# Fitting a nanobody to the helical face of HPr

How can a binder cover a greasy patch while satisfying the polar groups in and around it? The target is the bacterial phosphocarrier protein HPr, where methionine, isoleucine and leucine side chains lie close to hydroxyls, backbone groups and charges of both signs.

Target sequence: MTRKPHAQQPANGHAVVKDLTIVNRFGIHARPAALFVRTASQFACDIEVEKNGSTVSAKSIMGLLTLEGSQGSVIRIRARGADAKEAVAALQELIEKKFYED

Starting nanobody sequence: QVQLQQSGGGLVQAGGSLRLSCAASGRTASKLPIGWFRQAPGKEREFVGGISWNGGSITYADSVRGRFTISRDDAKATVYLQMNSLKPEDTAVYYCATDNPDVVSDDVHANLIWGQGTQVTVSS

Every structure and outcome here is a computed prediction, with no laboratory measurement behind it. Numbering runs sequentially along each chain and follows no antibody scheme. Mutations are always in the binder, and each design builds on the best design so far.

## CDR3 and its neighbours

What happens with glutamine in place of both Thr59 and Asp106, phenylalanine in place of Asn111 and methionine in place of Leu112? Thr59 hydrogen-bonds to target Glu68, Asp106 pairs with target Arg38, and Asn111 and Leu112 rest on target Ile61 and Met62 respectively. The modelled interface deteriorates sharply. Phe111 and Met112 reach more surface, but the hydrogen bond and salt bridge vanish, and binder Val104 leaves target Arg38 and Ser41. No single mutation can be blamed.

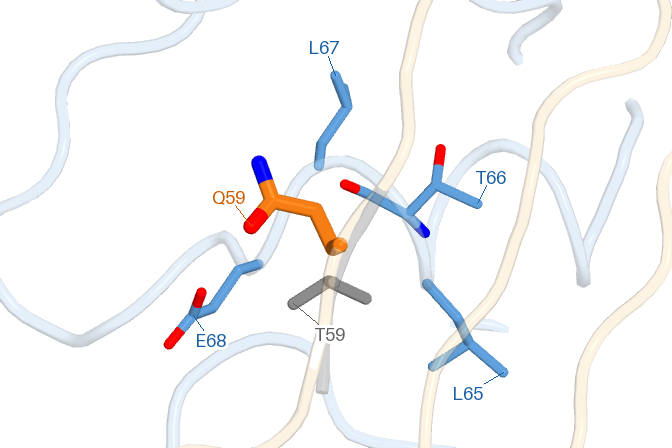
Glutamine in place of Thr59 near target Thr66 and Glu68, with the old side chain gray, the new one orange and target residues blue. In every panel, a dashed line is a polar contact in that particular model; the text counts only contacts that most of the models share.

How does phenylalanine in place of Asn111, against target Ile61, fare alone? This design ranks lower. The ring adds target Ala34 and Arg38, while binder Val104 loses target Ser41, so the bulk may displace the loop.

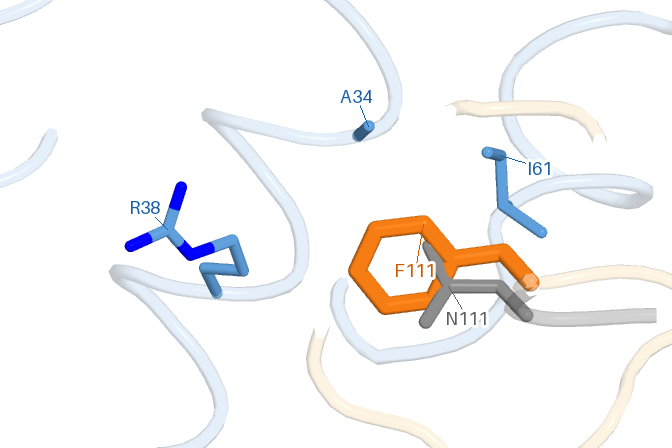
Phenylalanine in place of Asn111, with target Ala34, Arg38 and Ile61.

What about glutamate in place of Asp99, which hydrogen-bonds to target Ser60 and the backbone of Ile61 and Met62? The design ranks far lower. Glu99 keeps the Ser60 bond but loses the backbone bonds, and binder Gly56 loses its bond to target Ser54. Backbone NH groups at the start of a helix need a precisely placed acceptor, and the longer side chain probably overshoots.

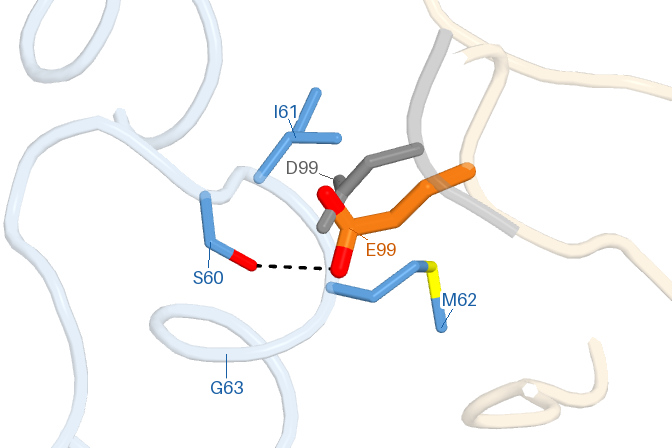
Glutamate in place of Asp99, with target Ser60, Ile61 and Met62.

Can the binder take glycine in place of both Ile34 and Leu112, histidine in place of Asp99 and alanine in place of Ser105? Besides the bonds of Asp99, Leu112 lies against target Met62, while Ile34 and Ser105 only graze the target. The interface deteriorates greatly, and no reliable binding arrangement is predicted. Losing the aspartate is a plausible cause, but the glycines could also loosen the binder.

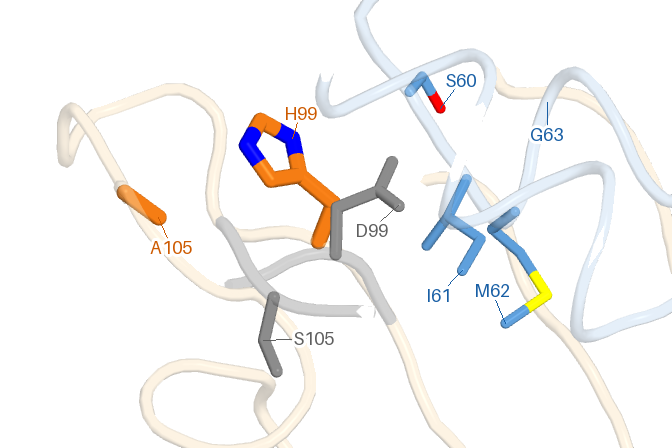
Histidine in place of Asp99 and alanine in place of Ser105, laid onto the earlier pose near target Ser60, Ile61 and Met62.

What follows from leucine in place of Asp106 and phenylalanine in place of Val108? The aspartate forms the salt bridge with target Arg38, and the valine touches target Ala30 and Ile61. The modelled interface improves, making this the best design so far. Leu106 lies along target Leu35 and Arg38, and Phe108 extends to target Leu65. Wider nonpolar coverage may explain the gain.

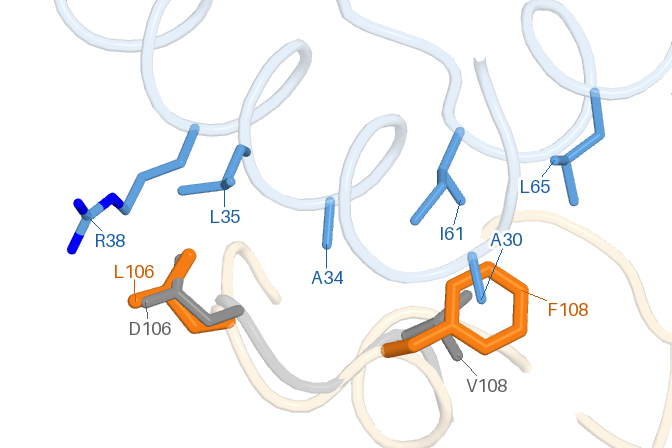
Leucine in place of Asp106 and phenylalanine in place of Val108, with target Ala30, Leu35, Arg38, Ile61 and Leu65.

## The edges near target Thr66 and Arg38

Is there room for phenylalanine in place of Ser52 and glutamine in place of Ser105? These serines skim target Thr66 and Ala34 respectively. The design ranks much lower. Phe52 meets target Val56, Gly63 and Thr66, but binder Ser57 lifts off Thr66 and takes over from Gly56 in bonding to target Ser54. The ring may be pushing CDR2 aside, although the glutamine's effect is not separated.

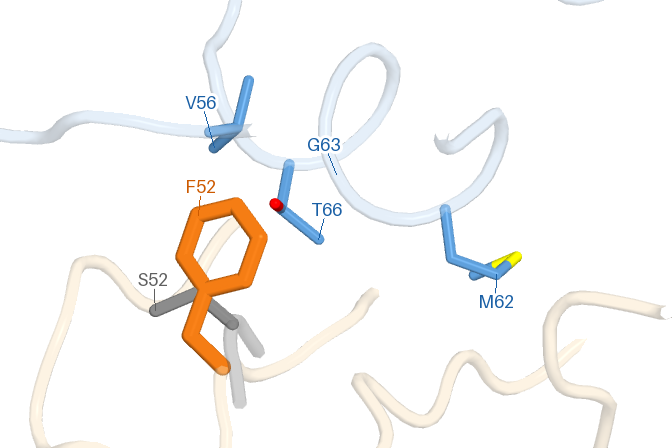
Phenylalanine in place of Ser52, with target Val56, Gly63 and Thr66.

What changes with valine in place of Ile34, which grazes target Met62, and aspartate in place of Leu106, which covers target Leu35 and Arg38? The ranking holds about level, and neither mutation is kept. The salt bridge returns as the Leu35 contact goes. Either chemistry seems to serve at 106, which points to Phe108 as the likelier source of the earlier gain.

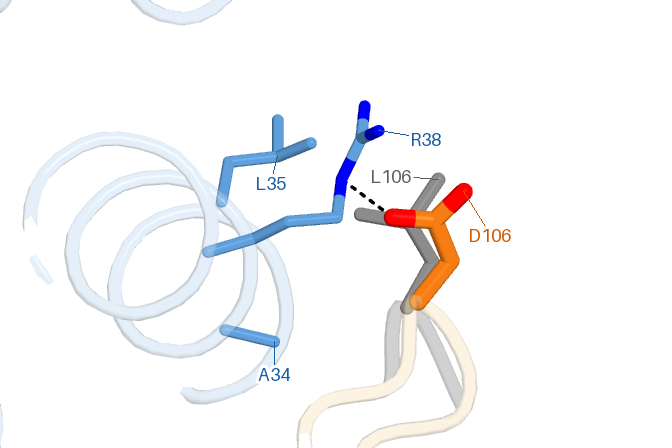
Aspartate in place of Leu106, with target Leu35 and Arg38.

How about valine in place of Ser57 and isoleucine in place of Phe108? The serine hydrogen-bonds to the backbone of target Thr66, and the ring spans target Ala30, Ile61 and Leu65. The interface deteriorates. Ile108 keeps those partners, but Val57 has no hydroxyl to make the bond, and binder Gly56 loses its bond to target Ser54. Either the lost bonds or the missing ring could be responsible.

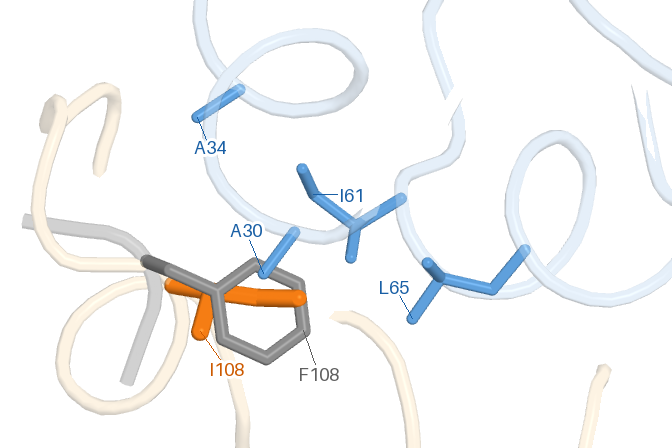
Isoleucine in place of Phe108, with target Ala30, Ile61 and Leu65.

## Around target Ile61, Met62 and Ser54

Does it matter if aspartate stands in place of Asn111, beside target Ile61? The design ranks far lower. The contact persists, so contacts alone do not explain this. The two residues have nearly the same shape, and a charge may be costly to shield from water against a hydrocarbon side chain.

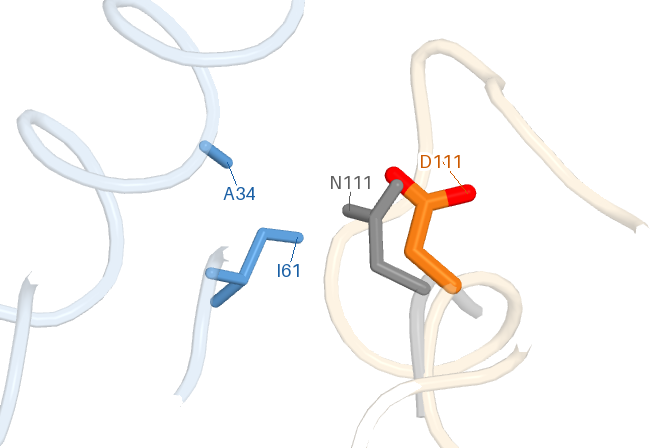
Aspartate in place of Asn111, with target Ala34 and Ile61.

What does histidine do in place of Pro33, which rests on target Met62? It ranks higher and is carried forward. His33 keeps Met62 and also reaches target Gly63. Glycine leaves an opening in a surface, which the flat ring may cover.

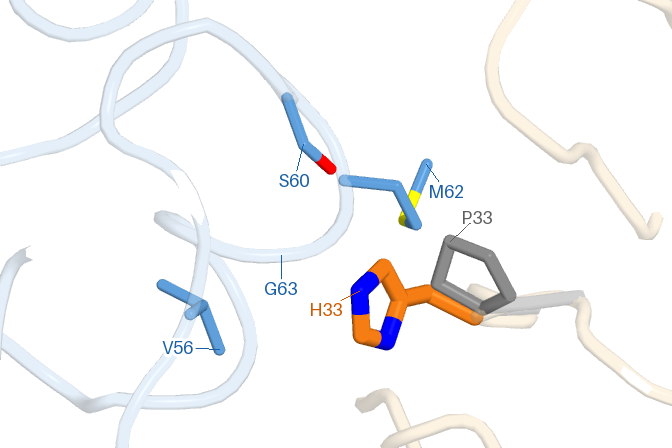
Histidine in place of Pro33, with target Met62 and Gly63.

What comes of arginine in place of Gly56 and aspartate in place of Asn100? The glycine's backbone bonds to target Ser54, while the asparagine has no lasting target contact. The modelled interface is essentially unchanged, and the pair is dropped. Arg56 retains the backbone bond and Asp100 finds no partner, so neither charge seems to be engaged.

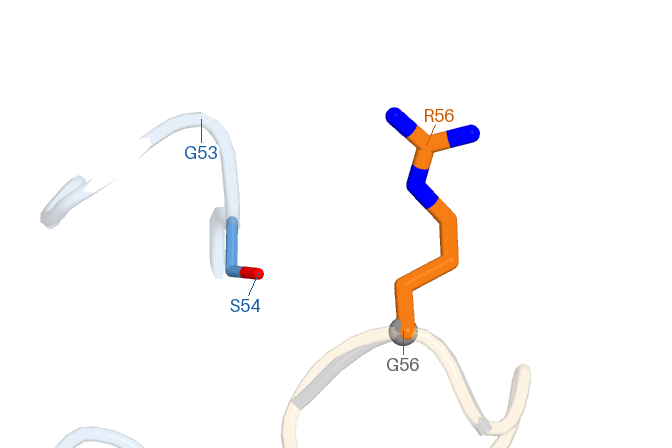
Arginine in place of Gly56, with target Gly53 and Ser54.

And arginine in place of Gly56, the partner of target Ser54, on its own? Again the rank stays about the same, leaving the best design so far as it is. This time Arg56 merely brushes Ser54, suggesting that the backbone bond is dispensable.

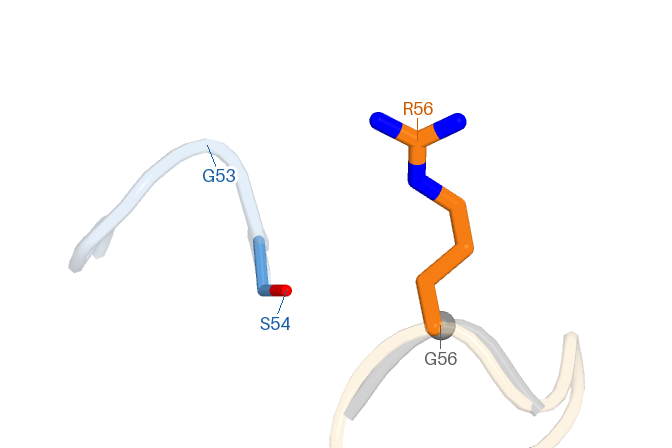
Arginine in place of Gly56 as a lone mutation, with target Gly53 and Ser54.

What results from serine in place of Asp99 and aspartate in place of Val104? Asp99 holds target Ser60 through Met62, and Val104 lies against target Arg38 and Ser41. The design ranks lower. Ser99 preserves the hydrogen bonds but fits less snugly, Asp104 loses Arg38 without forming a salt bridge, and binder Leu112 leaves target Ile61. Looser packing at either position may be the cause.

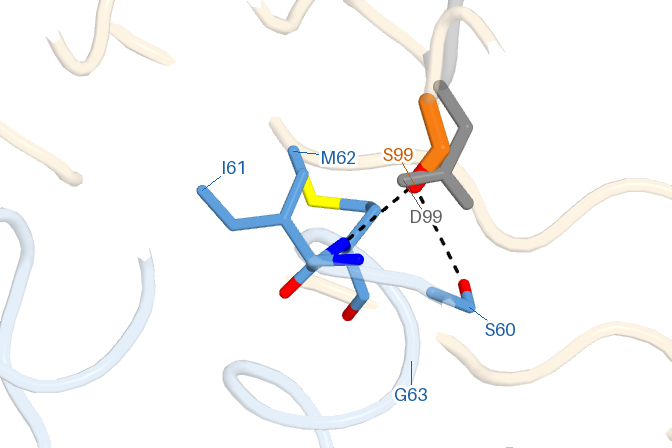
Serine in place of Asp99, with target Ser60, Ile61 and Met62.

## The helix around target Ala30

What happens with asparagine in place of Thr28, arginine in place of both Ile51 and Gly56, and proline in place of Phe108? Thr28 has no stable target contact, Ile51 skims target Thr66, Gly56 bonds to target Ser54, and Phe108 spans target Ala30, Ile61 and Leu65. The modelled interface improves, and all four mutations join the best design so far. Pro108 sits against target Ala30, Arg31 and Ala34, while the others make little or no contact. Proline is thus a plausible contributor, though it is not tested alone here.

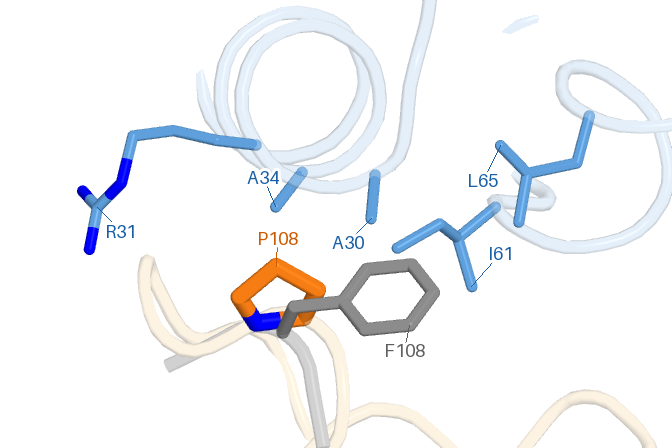
Proline in place of Phe108, with target Ala30, Arg31, Ala34, Ile61 and Leu65.

How does leucine compare in place of Pro108, which lies along that helix? It ranks lower. Leu108 touches target Ala30 and Ile61 but gives up Arg31 and Ala34. Proline's compact ring probably suits the helix surface and may also stiffen the loop.

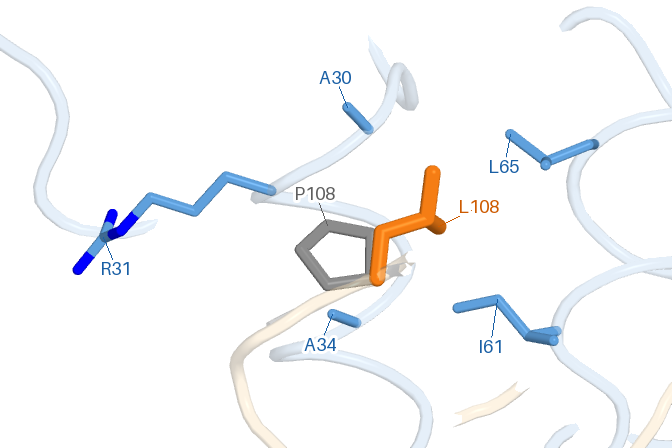
Leucine in place of Pro108, with target Ala30, Arg31, Ala34 and Ile61.

## The binder's sheet and the loops above it

What is the effect of histidine in place of Gly50, leucine in place of Ser57, isoleucine in place of Ala97 and tyrosine in place of Leu106? Gly50 grazes target Thr66 and Ser57 rests on it, Ala97 skims target Met62, and Leu106 covers target Leu35 and Arg38. The interface deteriorates severely. The binder shifts: His50 bonds to target Ser60, Ile97 meets Met62, Leu57 moves to target Thr55 and Val56, and Tyr106 to target His29 and Arg31. Binder His33 loses target Met62 and Gly63, and binder Phe47 loses target Leu65. The combined bulk probably prevents the earlier fit.

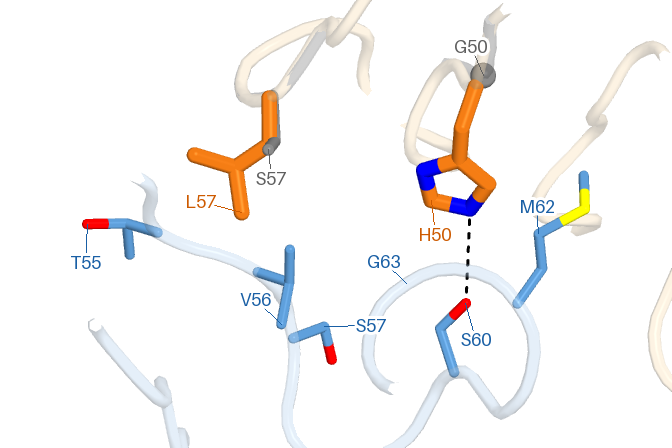
Leucine in place of Ser57 and histidine in place of Gly50, with the old binder laid onto the new pose near target Thr55, Val56, Ser60 and Met62.

How does a design fare with alanine in place of Gly35, serine in place of Arg56, aspartate in place of Ser57 and phenylalanine in place of Leu106? Gly35 and Arg56 lightly touch target Met62 and Ser54 respectively, Ser57 meets target Thr66, and Leu106 lies on target Leu35 and Arg38. It ranks far lower, with no dependable placement on the target. There are therefore no new contacts to explain the result.

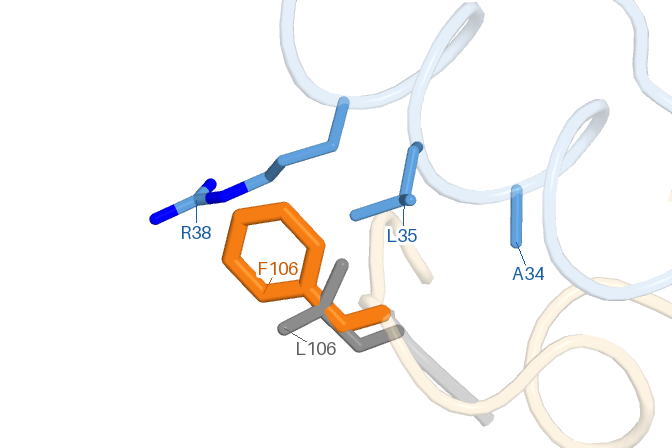
Phenylalanine in place of Leu106, with target Ala34, Leu35 and Arg38.

What about alanine in place of Gly35, just by target Met62, with proline in place of Asp99, the partner of target Ser60, Ile61 and Met62? The modelled interface deteriorates drastically, and its geometry is uncertain. Proline's side chain cannot make the aspartate's hydrogen bonds. However, both designs containing Ala35 lack a trustworthy pose, so crowding there may contribute too.

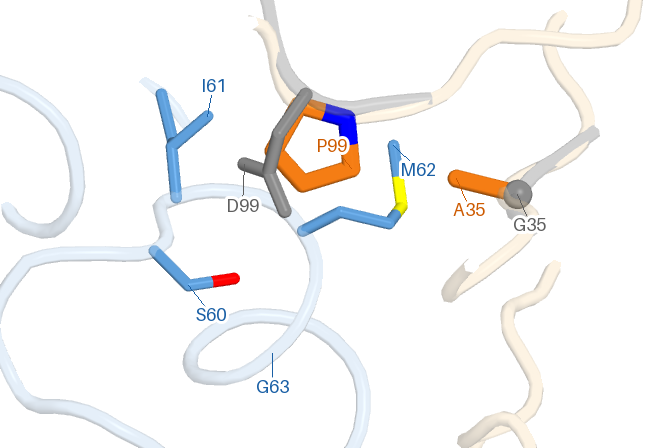
Proline in place of Asp99 and alanine in place of Gly35, laid onto the earlier pose near target Ser60, Ile61 and Met62.

## What this surface of HPr asks for

The best design overall carries Asn28, His33, Arg51, Arg56, Leu106 and Pro108. It ranks far higher than the start, and its interface is predicted with confidence.

Its sequence: QVQLQQSGGGLVQAGGSLRLSCAASGRNASKLHIGWFRQAPGKEREFVGGRSWNGRSITYADSVRGRFTISRDDAKATVYLQMNSLKPEDTAVYYCATDNPDVVSLDPHANLIWGQGTQVTVSS

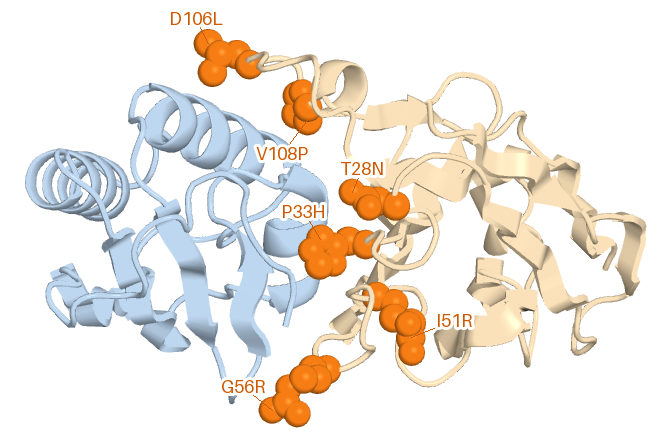
The final complex, with the target pale blue, the binder pale orange and side chains that differ from the start as orange spheres.

The predictions favor aspartate at binder position 99, bonded to target Ser60 and the backbone of Ile61 and Met62; every design that replaces it ranks lower. Around it, binder His33, Phe37 and Leu112 enclose target Met62, binder Phe47 covers target Leu65, and neutral binder Asn111 rests on target Ile61.

Along the target helix from Ala30 to Ser41, they favor compact nonpolar side chains: Val104, Pro108 and Leu106, although aspartate appears to serve as well at 106. At the opposite edge, binder Ser57 and Thr59 meet target Thr66, and binder Arg65, which is never varied, pairs with target Glu68.

The changes to avoid are a longer side chain at 99 and a negative charge or large ring at 111. Added bulk at 35, 50, 52, 57 or 97 is also suspect, though it is seen only in combination with other mutations. On this target, touching more residues does not by itself make a better predicted interface.